Nanobody substitutions at a strand edge of the Wzt C-terminal domain

This site on a bacterial Wzt C-terminal domain-containing protein poses a mixed chemical problem. Its strands expose polar backbone groups right beside leucine, isoleucine and valine side chains, so a binder must cover a greasy surface while replacing the hydrogen bonds that those groups make with water. The binder here is a 123-residue nanobody. All structures are modelled, and every binding effect is predicted from them rather than measured.

Target sequence: MQTIKPNVKAMLLCDMVITEKGTGKNSLIGIFESISVKQFPCIYGRMGVYINFTGALGKYTFRLELVDVEENVTIGVSTVSDFEVVDKLKTVNLVFILEGLKFNHPGRYEFRFFANDQICENKTFSVEKI

Starting nanobody: EVQLVESGGGLVKPGGSLRLSCAASGFTISTAAMAWFRQAPGKEREFVSAILWDGSTHYADSVKGRFTISRDNAKNSLYLQMNSLRAEDTAVYYCARLRDVNGFVYFGNPDYWGQGTLVTVSS

The two are predicted to dock like this:
Amino acid sequence: MQTIKPNVKAMLLCDMVITEKGTGKNSLIGIFESISVKQFPCIYGRMGVYINFTGALGKYTFRLELVDVEENVTIGVSTVSDFEVVDKLKTVNLVFILEGLKFNHPGRYEFRFFANDQICENKTFSVEKI
Amino acid sequence: EVQLVESGGGLVKPGGSLRLSCAASGFTISTAAMAWFRQAPGKEREFVSAILWDGSTHYADSVKGRFTISRDNAKNSLYLQMNSLRAEDTAVYYCARLRDVNGFVYFGNPDYWGQGTLVTVSS
């Protein structure tokens, strides 16, 4: 492969990400490992995926996939193309804001993070009926 | 009015090749996420391949390495090159436009479907 695989230091799911103008600082609100819903199918209004990594150098296409683990089906994908990293020692933060996710059933779901088609990290969470 | 019209289906022997085309009208294909789905007799319609507006491509595991999705923005057309065809590839193939919500592209629940073109892989 043509590029160095990033070293992911954090991958967190949250209700909201606030990015401070001027400083670029991120605040992660409502970090979670599970989602509780009353009825299915469920339209989940909004969530954030925060990813923090080092050790990248060069040009990247990053991909975030959401997978229904129970059915072994990819629900969807988000990409960040043409991302240049010029300093492999610098920490990079990526924020994905996902709106209107549809969950058809309770169970385990997984975000998978790729850099230039190489898997770097995943984060499993559960969707539970209450 | 959005329209998607598939063509290029037919009968082909195992190991053979076939190229499907989808002519799009009513929107600009380069600004959309486009996909091929297929439905075999007695089975649910399943995702085959997608191409996003940035040119990135995605494939179901069952077709990876054998099928190639592409588009021609000047002709506003989507293509699926199918190589090394197997009997299990027999299906009606559908061109579709995928939903994109805030940069997240759903591989299920397309906005629009074509009419379909039949591909039969048989000796």
């Amino acid at each position: 492969m043509q590029t160095i695989k990033p070293n992911v230091k954090a991958m967190l799911l949250c209700d909201m990400v606030i990015t401070e103008k001027g400083t670029g600082k991120n605040s992660l609100i409502g970090i979670f490992e599970s989602i509780s819903v009353k009825q299915f199918p469920c339209i989940y209004g909004r969530m954030g995926v925060y990813i923090n990594f080092t050790g990248a150098l060069g040009k990247y296409t990053f991909r975030l996939e959401l997978v229904d683990v129970e059915e072994n089906v990819t629900i969807g994908v988000s990409t960040v193309s043409d991302f240049e990293v010029v300093d492999k020692l610098k920490t990079v933060n990526l924020v994905f804001i996902l709106e209107g996710l549809k969950f058809n059933h309770p169970g385990r779901y997984e975000f998978r993070f790729f850099a230039n088609d190489q898997i770097c990290e995943n984060k499993t969470f559960s969707v539970e009926k209450i | 009015e959005v329209q998607l019209v598939e063509s290029g289906g037919g009968l082909v022997k195992p190991g053979g090749s076939l190229r499907l085309s989808c002519a799009a009208s009513g929107f600009t294909i380069s600004t959309a996420a486009m996909a091929w789905f297929r439905q075999a007799p007695g089975k649910e319609r399943e995702f085959v391949s997608a191409i996003l507006w940035d040119g990135s491509t995605h494939y179901a595991d069952s077709v990876k390495g054998r099928f190639t999705i592409s588009r021609d923005n000047a002709k506003n057309s989507l293509y699926l090159q199918m190589n090394s065809l197997r009997a299990e590839d027999t299906a009606v193939y559908y061109c579709a436009r995928l939903r994109d919500v805030n940069g997240f592209v759903y591989f299920g629940n397309p906005d629009y479907w074509g009419q379909g073109t039949l591909v039969t892989v048989s000796s």

Numbering runs sequentially along each chain and follows no antibody scheme. At the start, the binder's CDR3 residues V101 to F107 lie against target I75 to S78 and I97 to L101. From CDR2, D54 hydrogen-bonds to target S81 and H58 rests on target V77. Each variant is compared with the parent sequence, meaning the best design up to that point.

Variant 1. F107T replaces a CDR3 phenylalanine that lies against target T74 and V77 and shares a backbone hydrogen bond with target I75. Put simply, the substitution is predicted to make this binder stick much less tightly. The model cannot place the variant with confidence. Threonine could still make the backbone bond, so the likely loss is the ring's broad packing surface.

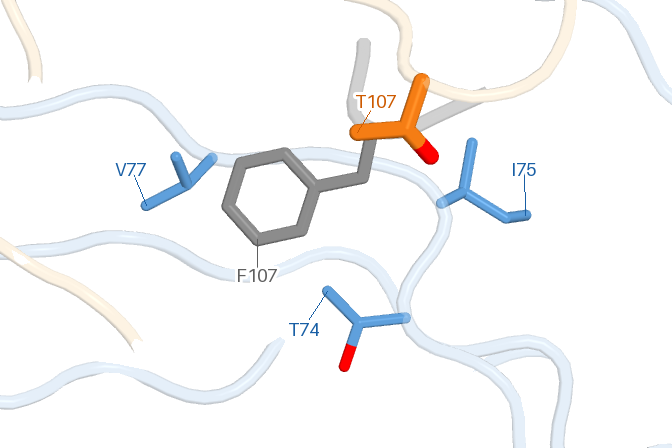
F107T is overlaid on the parent's pose, with the old side chain gray, the new one orange, and target T74, I75 and V77 blue. Only one of the repeated predictions is pictured each time, with dashes for its possible hydrogen bonds; only those that persist from model to model count as bonds in the text.

Variant 2. F104N changes the CDR3 residue nestled among target L66, G76, V77, S78, L98 and L101. By the model's reckoning, this variant is a far weaker binder than the parent sequence. No dependable bound structure emerges. A small polar amide is probably a poor match for a patch lined with leucines.

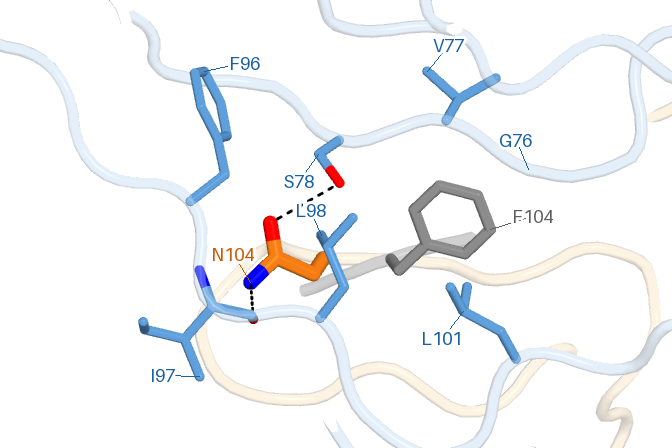
F104N is shown with target G76 to S78, F96 to L98, and L101.

Variant 3. F104L puts an aliphatic side chain in place of the same ring, next to target L66, L98 and L101. The substitution greatly weakens predicted binding. The new contacts are uncertain, but the result suggests that hydrophobicity alone is insufficient and that the ring's size or flatness matters.

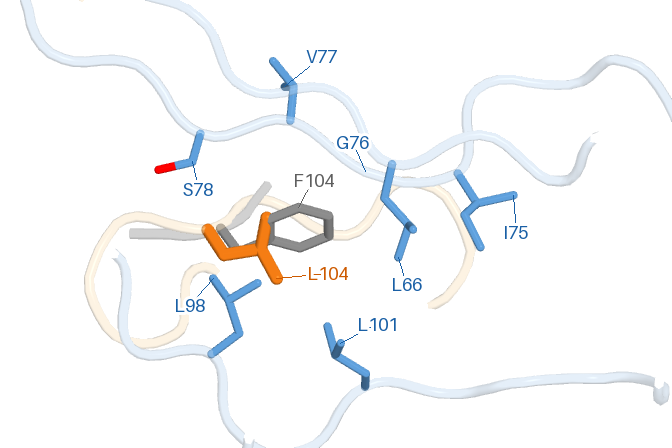
F104L appears among target L66, I75 to S78, L98 and L101.

Variant 4. F104V places a short, branched residue where the ring spans target V77 and L98. If the binder is edited this way, it is expected to bind much less strongly. The model settles on no reliable arrangement, and valine presumably reaches too little of the patch.

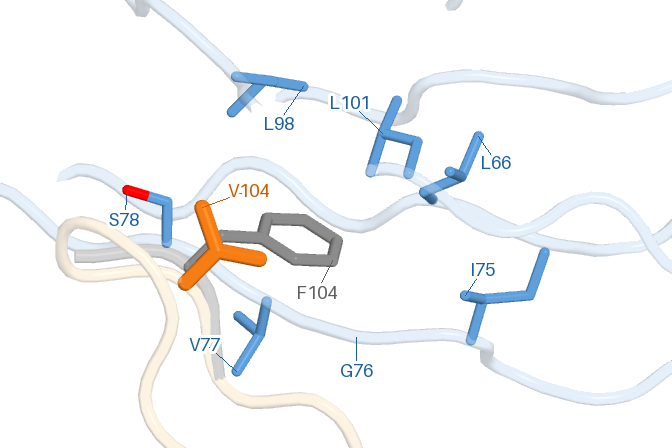
F104V is laid onto the parent's pose beside target L66, V77, L98 and L101.

Variant 5. G103T adds a side chain to a CDR3 glycine whose backbone hydrogen-bonds to target S78. Placed in the parent sequence, it shifts computed binding sharply for the worse. There are no trustworthy contacts to inspect. Threonine may crowd the target strand or resist a backbone shape that glycine adopts easily.

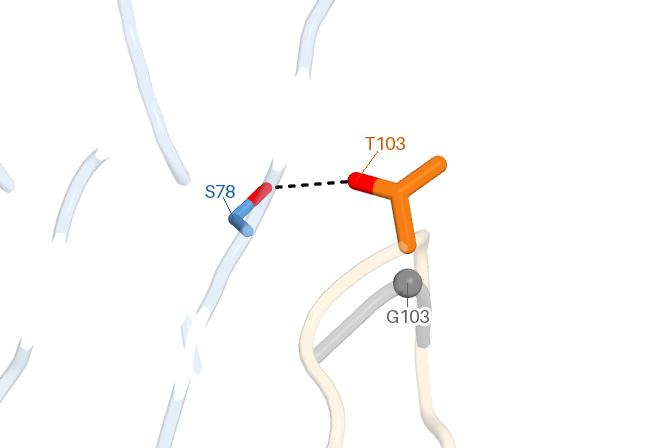
G103T is drawn next to target S78.

Variant 6. V105F enlarges the CDR3 residue that pairs, backbone to backbone, with target V77. In short, the modelled binder holds the target far less tightly. Its placement is unresolved, so the cause is an inference: valine favors an extended strand, and a bulky ring may disturb that pairing or the loop's own packing.

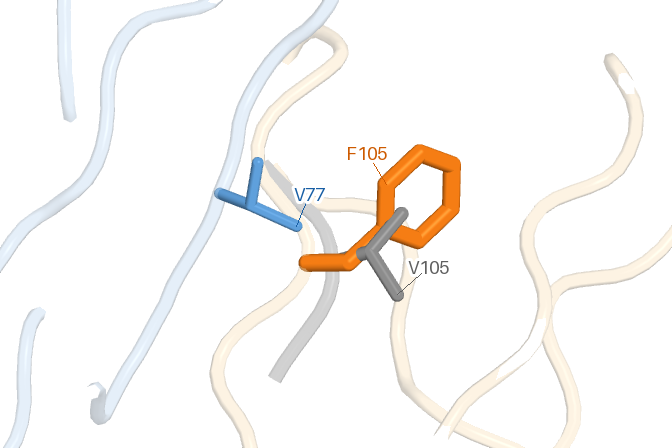
V105F is shown alongside target V77.

Variant 7. F107S trades the ring over target T74 and V77 for a small hydroxyl side chain. The model rates this variant a much weaker binder than the parent sequence, which is still the starting nanobody. It yields no convincing complex. As with threonine, lost nonpolar contact is a plausible cause.

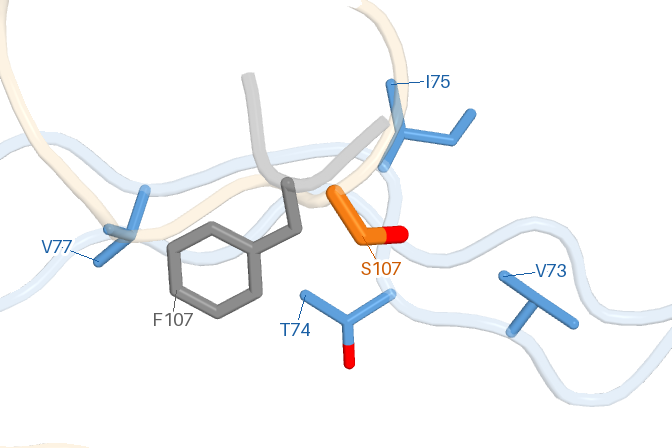
F107S is superimposed on the parent's pose near target V73, T74, I75 and V77.

Variant 8. Y106H alters a CDR3 tyrosine that touches target I75 and L101 and hydrogen-bonds to the backbone of target G100 and L101. The substitution greatly improves predicted binding and joins the parent sequence. H106 keeps the contact with target L101, gives up I75, and bonds instead to the backbone of target E99. The shorter ring may bring its polar group to the target backbone with less strain on the loop.

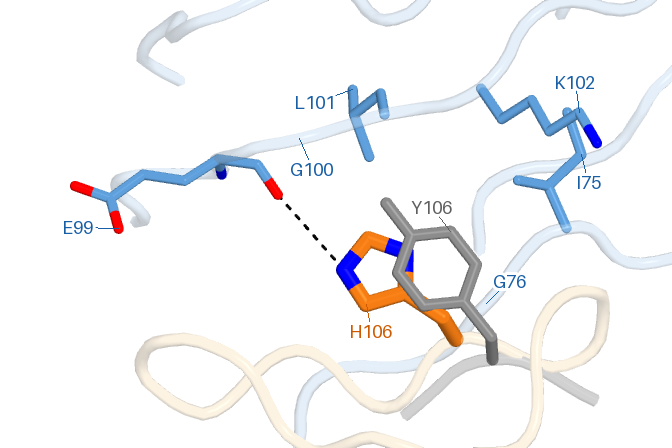
Y106H appears with target I75, G76 and E99 to K102.

Variant 9. F104N, now alongside H106, again removes the ring that sits among target L66, G76 to S78, L98 and L101. With this change, the nanobody is expected to bind far less strongly. No clear binding mode is found, and the gain from H106 apparently cannot offset a polar residue on this patch.

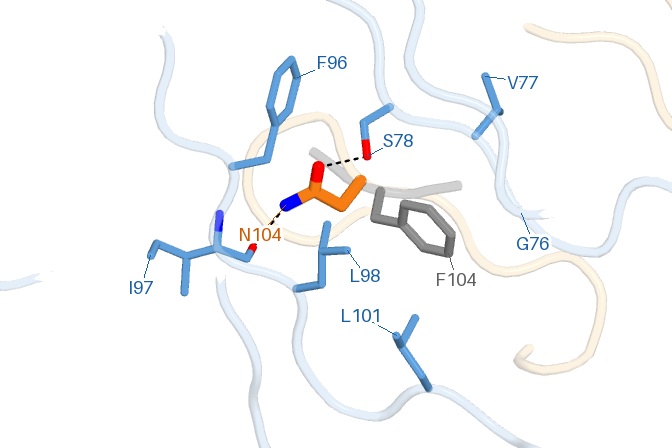
F104N is pictured against target G76 to S78, F96 to L98, and L101.

Variant 10. G108N gives an amide side chain to a CDR3 glycine that only grazes target I75. Introduced into the parent sequence, it produces a large favorable shift in predicted binding, and it is carried forward with Y106H. N108 hydrogen-bonds to the backbone of target K102. Binder N109 also comes against K102, and binder V101 regains its starting contact with target E99. The new bond probably anchors this end of the loop and helps its neighbors settle.

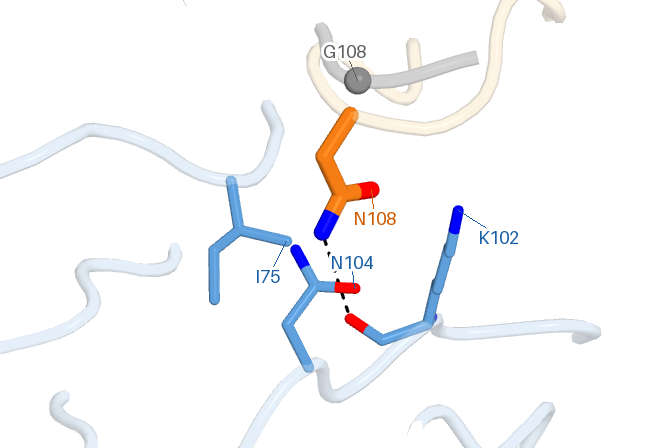
G108N is shown with target I75, K102 and N104.

Variant 11. F104V, in the parent carrying Y106H/G108N, shortens the side chain that meets target L66, L98 and L101. Simply put, the binder is predicted to stick much less tightly. The model again gives no credible placement, consistent with valine leaving the patch underfilled.

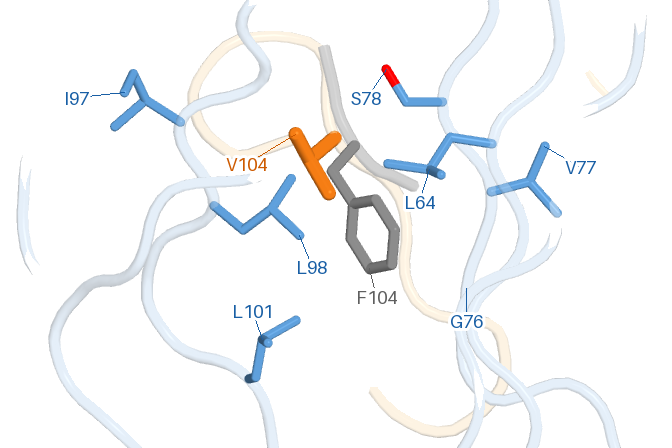
F104V is overlaid on the parent's pose among target L64, V77, L98 and L101.

Variant 12. F104L, in that same parent, replaces the ring contacting target L66, G76, V77, S78, L98 and L101. By the model's estimate, the variant is a weaker binder, though the drop is smaller than in the starting sequence. L104 still meets target G76, V77, L98 and L101 but misses L66 and S78, while binder F107 loses a contact it now has with target G76. Leucine seems to fill the patch only partly, a deficit that the better-anchored loop may tolerate more readily.

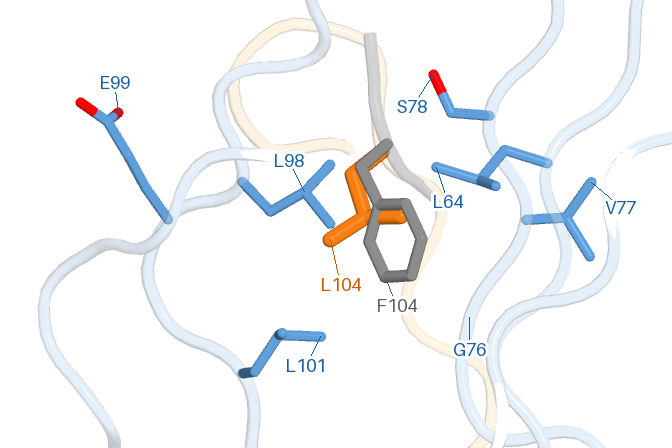
F104L is drawn with target L64, G76 to S78, L98, E99 and L101.

Variant 13. N108L exchanges the amide bonded to the backbone of target K102 for a hydrocarbon of similar size. The substitution weakens computed binding. L108 leans on target I75, but the hydrogen bond disappears, as does the contact between binder V101 and target E99. A directed polar bond appears to be worth more here than added nonpolar packing.

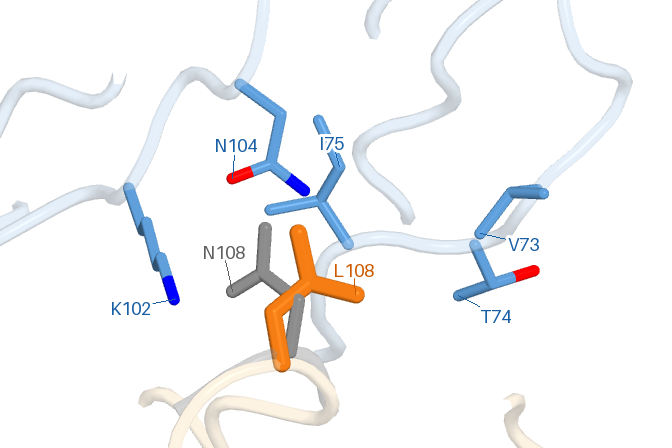
N108L appears beside target V73 to I75, K102 and N104.

Variant 14. F107P changes the residue that covers target T74 through V77 and pairs with the backbone of target I75. If the binder takes this substitution, it is expected to bind much less strongly. The complex is too uncertain to describe. Proline removes both the aromatic ring and the backbone NH, so packing and strand pairing could each suffer.

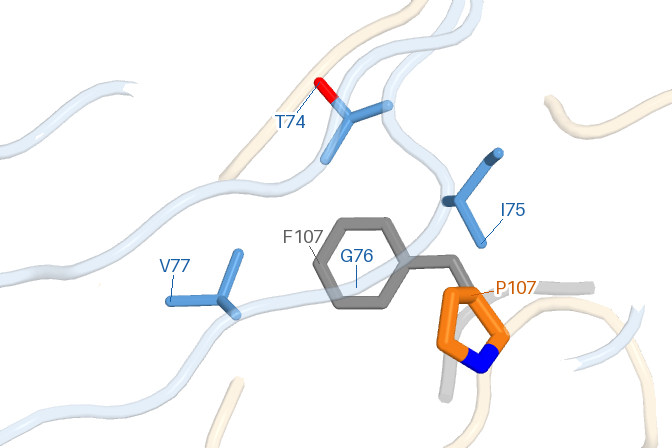
F107P is laid onto the parent's pose along target T74 to V77.

Variant 15. N109R puts a long, positively charged side chain at a CDR3 position resting against target K102. In the parent sequence, it leaves predicted binding about where it was, and it is not kept. R109 retains the K102 contact, reaches target I43 and hydrogen-bonds to the backbone of target G100. These added contacts do not explain the flat result. The cost of ordering a flexible arginine near a like-charged lysine may cancel them.

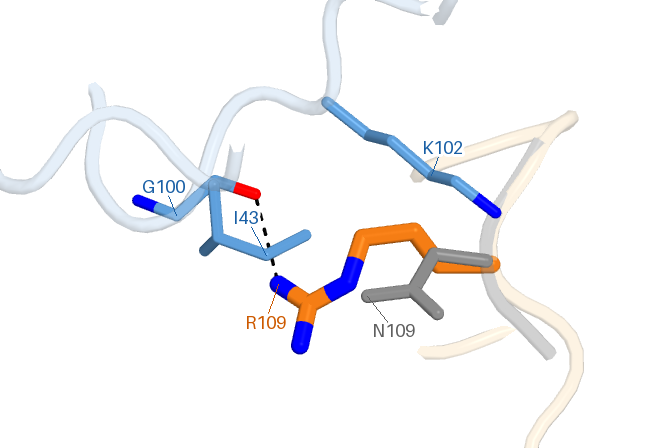
N109R is shown with target I43, G100 and K102.

Variant 16. F104Q sets a longer amide than asparagine in place of the ring among target L66, L98 and L101. Put plainly, the model has this binder sticking far less tightly. No well-defined interface results. Extra reach apparently does not make a polar group suitable for this nonpolar surface.

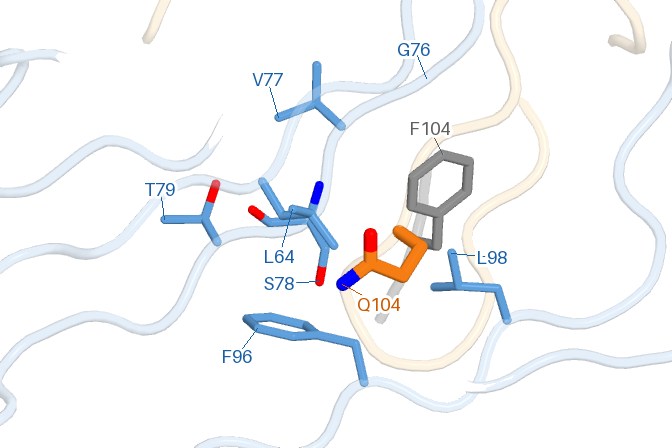
F104Q is superimposed on the parent's pose near target L64, G76 to T79, F96 and L98.

The best design overall is Y106H/G108N, which is predicted to bind far better than the starting nanobody and has a confidently modelled interface. Outside CDR3, binder H58 still rests on target V77, and framework residue D61 hydrogen-bonds to target N72. The starting bond from binder D54 to target S81 is absent. No variant tests these outer positions.

Final nanobody: EVQLVESGGGLVKPGGSLRLSCAASGFTISTAAMAWFRQAPGKEREFVSAILWDGSTHYADSVKGRFTISRDNAKNSLYLQMNSLRAEDTAVYYCARLRDVNGFVHFNNPDYWGQGTLVTVSS

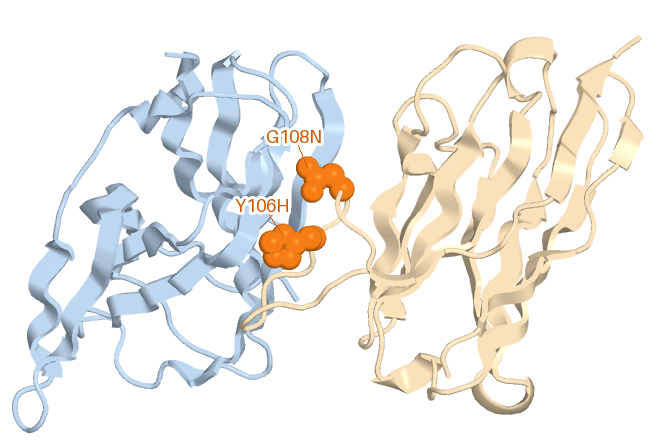
The whole final complex shows the target in pale blue and the binder in pale orange, with the side chains of binder H106 and N108 as orange spheres.

The predictions favor a CDR3 that pairs with the target backbone at I75 and V77 and lays aromatic rings on the adjoining surface. Binder position 104 wants phenylalanine against target L66, L98 and L101, where leucine, valine, asparagine and glutamine all fall short. Position 107 likewise favors phenylalanine, over target T74 to V77, and serine, threonine and proline are best avoided. Binder G103 and V105 are worth keeping, although each is compared with only one larger replacement.

Around that core, the model prefers compact polar side chains that reach the target backbone: histidine at binder position 106 for target E99, and asparagine at 108 for target K102. Tyrosine at 106 and glycine or leucine at 108 do less well. Position 109 accepts asparagine or arginine about equally, so extra contacts alone are no assurance of better predicted binding.